# Substitutions in a nanobody against a DUF2190 domain-containing protein

The target is a DUF2190 domain-containing protein.

Target sequence: MTDISITSTSVVGDGSGKRSFGTAGEAITAGQAVYLDAAVNKWKLADSDSVVAGANKAGGIALNGAALNQPVVVQVEGDLTINAVLTKGSAYYLSETPGGIQPVADLTSGENVCQLGIAKSTSVLAVRIVAPGVAV

Starting nanobody, numbered sequentially along the chain: QWQLVESGGGLVQAGGSLRLSCTASGFTFSKYIMAWYRQTAGNEREWVAFILKDGIAGYAKSVKGRFTISRDNAKNTVYLQMNSLKPEDTAVYYCATPDDEGPVFDFDHWGQGTPVTVSS

Co-folded model of the target and the binder:
């Protein structure tokens, strides 16, 4: 698997985009894909092959690092700026690594399909999350 | 060396407003996330609002729509505008910032707190 390697200090959100806020339910770093765990109302790392309810569909991408019980801002929609690890025009998906993001070429059988966005440049991911409920 | 000093607390009637300020010194204010926490007697501090270095703000559910966090990087100051105050907002309010820009961090630096009492 070849998840993209995000430098957490490079992550910049989009103030004009859609964001969600909450409390971290585990340690999260900026740039990780996260889901809202409804049982505890806390954000946790999403994982495309998780059997935990809701964890295989990301709700967004974290904009800040947060230890357990600390506040986190989640980019749900809009432009996410990161270090230059993207291929312009490529789609990016939730990975089987917790919080991970991978290109479409790295999806494998058994992963839930959760598209996170399309790269506008080598450093900007246009976040728009689409999770149609189908596995690879 | 890192200092955070809160001000603006006091006694206010329910439905009223207060504006808290927190002035920072000893570090490069614009590089850090700033947060407001509050604490009632016998309870842990809980986060109320926080603001990222780029100005994106987040709020706890209990205060969203009533409180507004903002920052003025030129004055090294973060504000909390508190409107439509309720007796359950009574607490000591603290501003805080993390010690490090690492990938995962806790809030390590705290002010002394400013008490807010909301009477019915």
């Amino acid at each position: 698997m070849t998840d993209i390697s995000i430098t957490s200090t490079s992550v910049v959100g989009d103030g004009s985009g859609k964001r969600s806020f909450g409390t971290a339910g585990e340690a999260i770093t900026a740039g990780q894909a996260v889901y809202l765990d409804a049982a505890v109302n806390k954000w946790k790392l999403a994982d495309s092959d998780s059997v935990v309810a809701g964890a295989n569909k990301a709700g967004g991408i974290a904009l800040n690092g947060a230890a357990l019980n600390q506040p986190v801002v989640v980019q749900v929609e809009g432009d996410l700026t990161i270090n230059a690890v993207l291929t312009k025009g490529s789609a990016y998906y939730l990975s089987e690594t917790p919080g991970g993001i991978q290109p479409v070429a790295d999806l494998t059988s058994g992963e839930n399909v959760c598209q996170l966005g399309i790269a506008k440049s080598t450093s900007v991911l246009a976040v728009r999350i689409v999770a149609p409920g189908v596995a690879v | 060396q890192w200092q955070l000093v809160e001000s603006g607390g006091g006694l206010v009637q329910a439905g009223g407003s207060l504006r808290l300020s927190c002035t920072a010194s000893g570090f490069t204010f614009s590089k850090y996330i700033m947060a407001w926490y509050r604490q009632t007697a016998g309870n842990e501090r809980e986060w109320v609002a926080f603001i990222l270095k780029d100005g994106i703000a987040g709020y706890a559910k209990s205060v969203k729509g009533r409180f507004t966090i903002s920052r003025d990087n030129a004055k090294n100051t973060v504000y909390l505008q508190m409107n439509s105050l309720k007796p359950e907002d009574t607490a000591v309010y603290y501003c805080a910032t993390p010690d490090d820009e690492g990938p995962v961090f806790d809030f390590d630096h705290w002010g002394q707190g400013t008490p807010v009492t909301v009477s019915s």

All structures and binding outcomes described here are computed predictions, not measurements.

## 1. Asp54Tyr and Ala57Pro

Both substitutions lie in the binder's CDR2, where Asp54 grazes target Val12 and Gly13 and Ala57 makes no lasting contact. Together they are predicted to enhance affinity, and this variant becomes the parent.

Tyr54 rests against target Val12 and hydrogen-bonds to the Gly13 backbone, while Pro57 only brushes target Phe21 and Val73. The contacts suggest a role for the tyrosine, but this variant cannot separate the two substitutions.

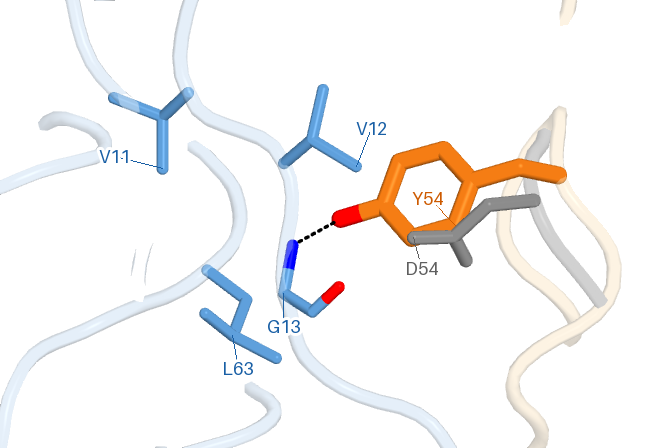
Asp54Tyr beside target Val12 and Gly13, with the old side chain gray, the new one orange and target residues blue. In every panel, a dashed line is a polar contact in that particular model; the text goes by what most predictions agree on, which may be fewer bonds.

## 2. Phe50Tyr

Phe50, in CDR2, lies against target Pro71, Val72 and Val73. With tyrosine here, the modelled interaction is greatly weakened. No reliable binding geometry emerges, possibly because the added hydroxyl brings bulk and polarity to a nonpolar patch.

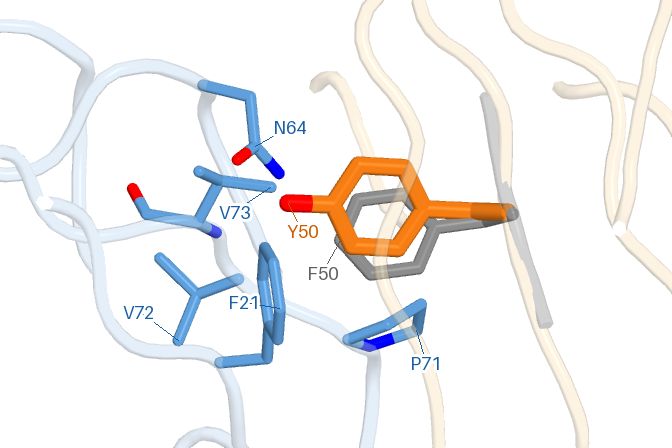
Phe50Tyr laid onto the parent's pose, near target Pro71, Val72 and Val73.

## 3. Pro103Tyr

Pro103, in CDR3, contacts target Thr29. The predicted result of tyrosine is a large loss relative to the parent. The binder's placement becomes uncertain; the large ring may not fit, or the loop may need proline's restraint.

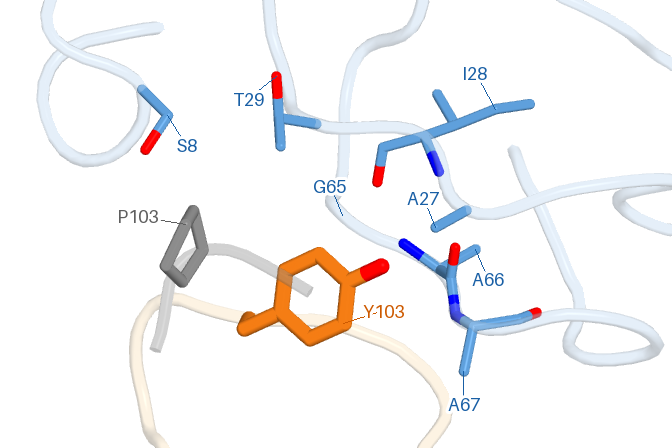
Pro103Tyr laid onto the parent's pose, near target Ala27, Ile28 and Thr29.

## 4. Leu52Ile

Leu52 of CDR2 sits against target Leu63 and Asn64. Following Leu52Ile, the binder is expected to bind far less tightly. No dependable complex is obtained. Since the residues are isomers, shape is the likely issue: isoleucine branches closer to the backbone.

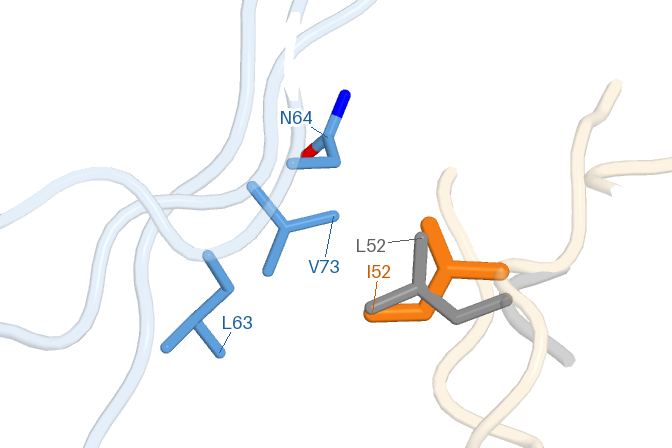
Leu52Ile beside target Leu63, Asn64 and Val73.

## 5. Phe105Trp

Phe105 of CDR3 covers target Gly65 and makes a backbone-to-backbone hydrogen bond with target Ala67. Where tryptophan replaces it, predicted affinity falls steeply. The new contacts cannot be assigned with confidence, but the indole may be too large for the space over the glycine.

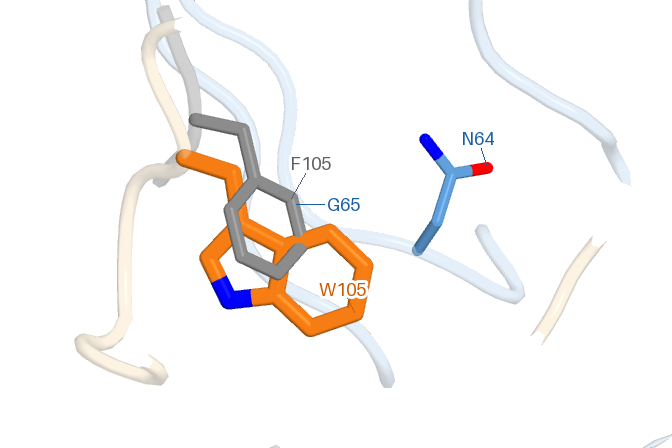
Phe105Trp beside target Asn64 and Gly65.

## 6. Tyr54Arg and Phe107Leu

Binder Tyr54 touches target Val12 and hydrogen-bonds to the Gly13 backbone, while Phe107 of CDR3 meets target Gln70 and Pro71. The paired change is computed to reduce affinity sharply. It removes an aromatic ring at each site and leaves no trustworthy pose, so neither substitution can be singled out.

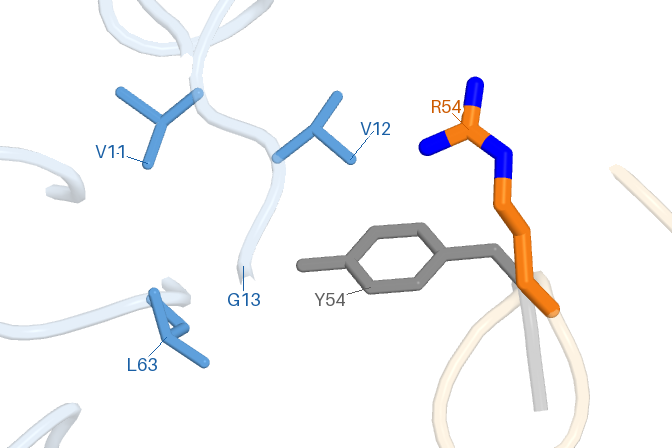
Tyr54Arg beside target Val12 and Gly13.

## 7. Phe50His

Histidine replaces the binder's phenyl ring on target Pro71, Val72 and Val73. In this variant, the predicted interaction is much weaker. The binding mode is unresolved, but as with tyrosine, a more polar ring seems ill suited to these hydrocarbon side chains.

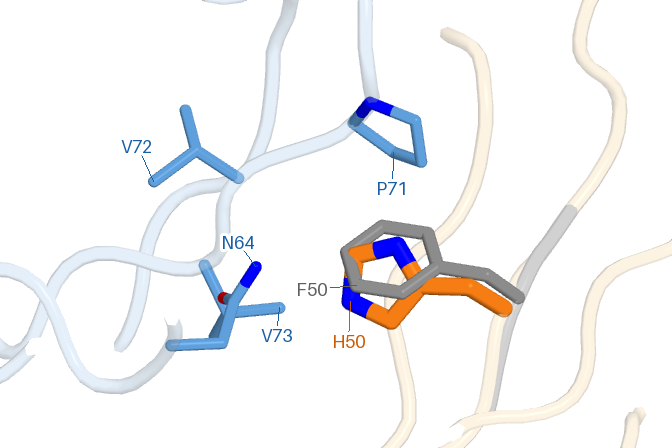
Phe50His beside target Pro71, Val72 and Val73.

## 8. Phe50Ile

The same binder ring, spanning target Pro71 to Val73, gives way to a branched aliphatic side chain. The computed result is a large gain over the parent, and Ile50 is carried forward.

Ile50 retains only the contact with target Pro71, so added contact does not explain the gain. A smaller nonpolar residue may let the surrounding interface settle more comfortably.

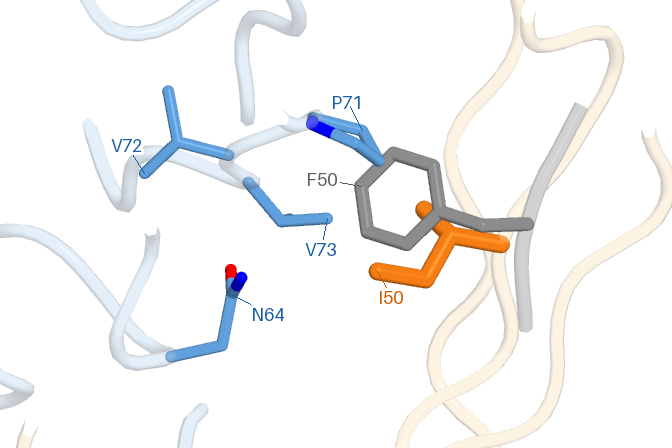
Phe50Ile beside target Asn64, Pro71, Val72 and Val73.

## 9. Tyr54Asp and Ile56Tyr

In CDR2, Tyr54 engages target Val12 and Gly13, and Ile56 lies along target Gly13, Asp14, Gly15 and Arg19. Following both substitutions, the binder is expected to hold the target much less tightly.

Asp54 forms a salt bridge with target Arg19, and Tyr56 contacts target Arg19 and Val73. However, the hydrogen bond to target Gly13 disappears, and binder Trp47, Val104 and Asp106 lose their respective contacts with target Gly22, Ala67 and Gln70. The new ion pair apparently cannot offset this wider disturbance.

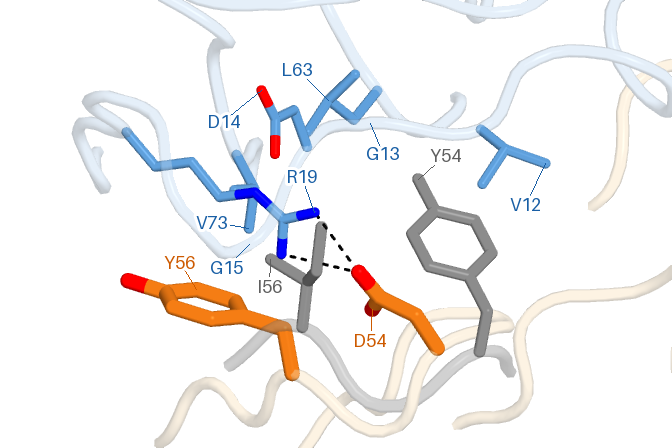
Tyr54Asp and Ile56Tyr beside target Val12, Gly13, Arg19 and Val73.

## 10. Ile56Tyr and Phe105Met

Binder Ile56 touches the target's Gly13 to Gly15 loop and Arg19, while binder Phe105 meets target Gly65 and Ala67. Where both are replaced, predicted affinity is essentially preserved, and the parent stays.

Tyr56 keeps the isoleucine's contacts and adds hydrogen bonds to the backbone of target Gly13 and Gly15. Met105 reproduces the phenylalanine's contacts, and binder Tyr59 now reaches target Phe21. The contacts do not explain why no gain follows.

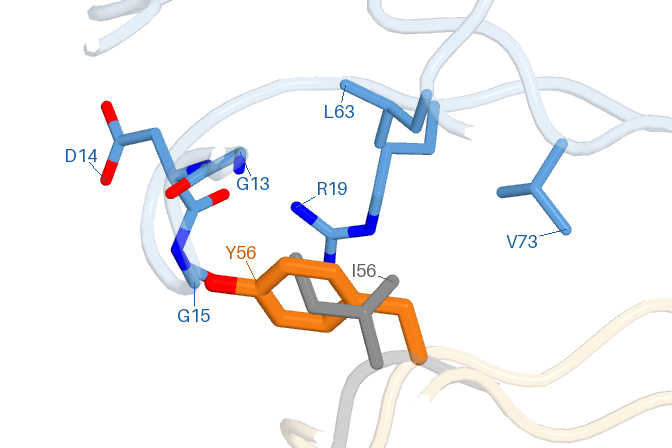
Ile56Tyr in the double variant, beside target Gly13, Gly15 and Arg19.

## 11. Ile56Tyr

Here only binder Ile56 changes, at its site on target Gly13 to Gly15 and Arg19. The substitution is predicted to be roughly affinity-neutral and is not retained.

The new hydrogen bonds and the binder Tyr59 contact recur, and Tyr56 also touches target Leu63. The bonds may merely repay the cost of removing water from polar groups. This result suggests that variant 9 suffers from Tyr54Asp, alone or in combination.

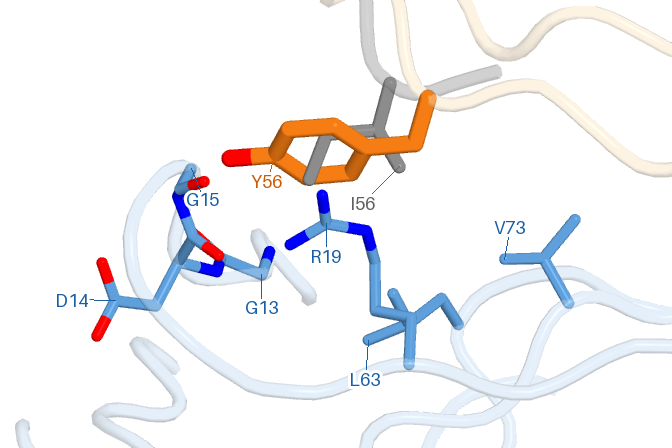
Ile56Tyr beside target Gly13, Gly15, Arg19 and Leu63.

## 12. Phe105Met

Binder Phe105 lies over target Gly65, with its backbone bonded to that of target Ala67. With methionine, the modelled interaction is about as strong, and the parent is unchanged. Both contacts persist. A flexible chain can probably fit where tryptophan cannot, and the backbone bond requires no aromatic ring.

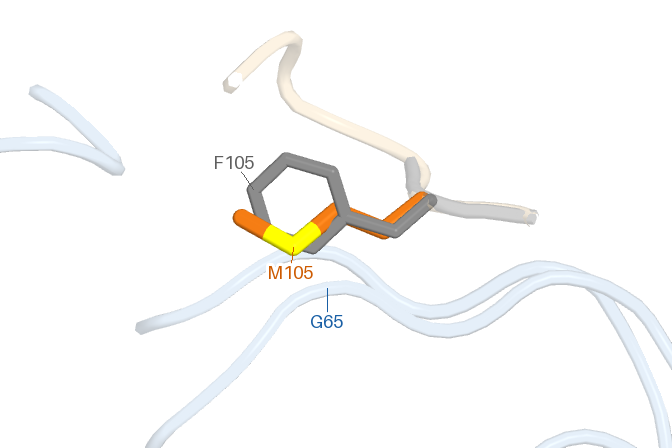
Phe105Met beside target Gly65.

## 13. Phe107Thr

In the current parent, Phe107 touches target Pro71. The predicted result of threonine is approximate parity, and the substitution is not adopted.

Thr107 has no persistent target contact. Binder Pro103 loses target Thr29 and binder Val104 loses target Ala27 and Ala67, while binder Phe105 gains target Gln70. CDR3 seems able to rearrange at little net cost.

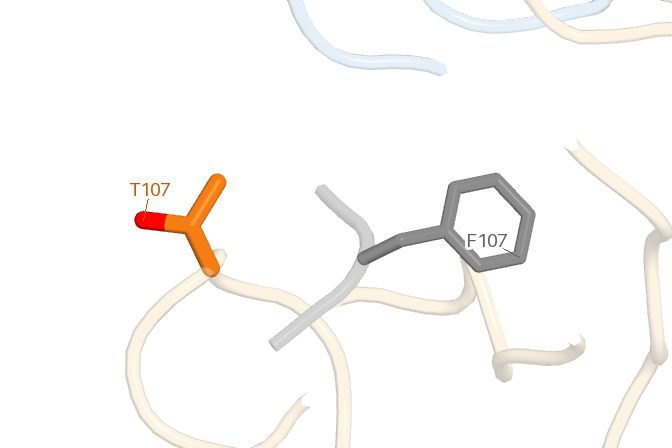
Phe107Thr with the parent laid onto the new pose, and no target residue near enough to draw.

## 14. Ile50Pro

Binder Ile50 rests on target Pro71. Following Ile50Pro, the binder is expected to bind more tightly, and this variant becomes the parent.

Pro50 keeps that contact. Ile33 of CDR1 now meets target Asn64, while binder Leu52 leaves target Val73. A still more compact nonpolar residue may allow better seating, although proline's backbone restraint could also contribute.

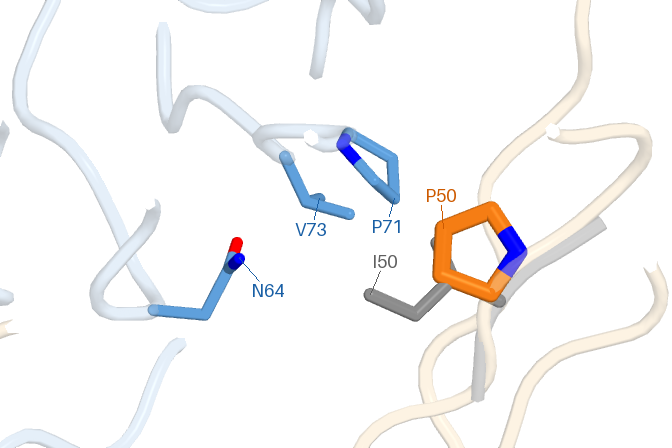
Ile50Pro beside target Asn64, Pro71 and Val73.

## 15. Tyr54Asp

Binder Tyr54 lies against target Val12 and Gly13 and hydrogen-bonds to the latter's backbone. Where the starting aspartate is restored, predicted affinity drops, so tyrosine stays.

Asp54 only skims those residues, although binder Leu52 regains target Val73. This isolates the benefit of tyrosine, which probably comes from covering the loop and reaching its backbone.

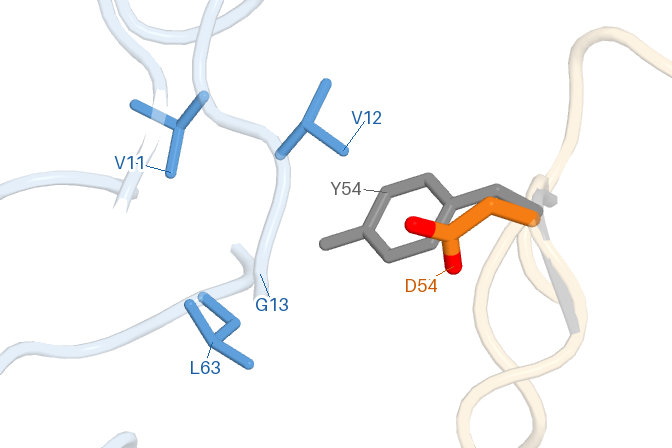
Tyr54Asp beside target Val12 and Gly13.

## 16. Gly58Leu

Gly58 of CDR2 makes glancing contact with target Phe21 and Val73. Leucine is computed to be a strongly affinity-reducing change. No well-defined complex results; there may be no room for its side chain, or the binder may need glycine's backbone freedom.

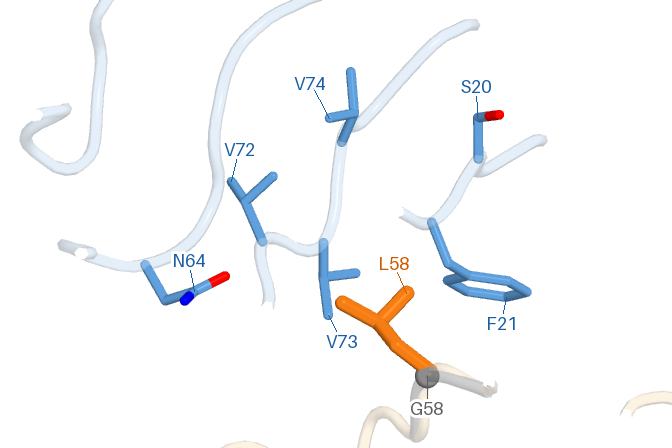
Gly58Leu laid onto the parent's pose, near target Phe21 and Val73.

## The final design and what the target favors

The best design is variant 14, which carries Phe50Pro, Asp54Tyr and Ala57Pro. Its interface is modelled with confidence, and its predicted binding is far better than that of the starting nanobody.

Final sequence: QWQLVESGGGLVQAGGSLRLSCTASGFTFSKYIMAWYRQTAGNEREWVAPILKYGIPGYAKSVKGRFTISRDNAKNTVYLQMNSLKPEDTAVYYCATPDDEGPVFDFDHWGQGTPVTVSS

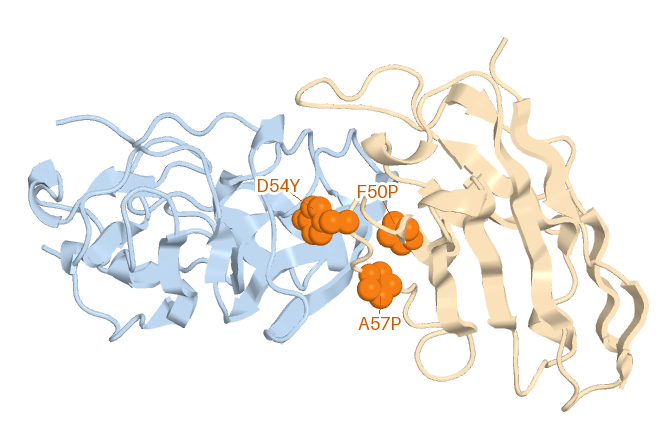
The final complex, with the target pale blue, the binder pale orange and the side chains that differ from the start as orange spheres.

The predictions favor a compact, nonpolar residue at binder position 50, facing target Pro71: proline first, then isoleucine, both well ahead of phenylalanine. At position 54 they favor tyrosine over aspartate, against target Val12 and Gly13. They also favor keeping binder Leu52 on target Leu63 and Asn64, binder Pro103 on target Thr29, and glycine at position 58. The separate contribution of binder Pro57 is unknown.

Other binder positions are more permissive. Position 56 accepts isoleucine or tyrosine, 105 phenylalanine or methionine, and 107 phenylalanine or threonine. The modelled interface also includes binder residues that are never varied, notably Tyr37 and Asp106, which hydrogen-bond to target Gln70, and Trp47, which lies on target Gly22 and Pro71 and bonds to Thr23.

The predictions disfavor polar rings at binder position 50, isoleucine at 52, and added bulk in the form of Leu58, Tyr103 or Trp105. Arg54 and Leu107 are disfavored as a pair. On this surface, side-chain fit appears to matter more than simply adding contacts.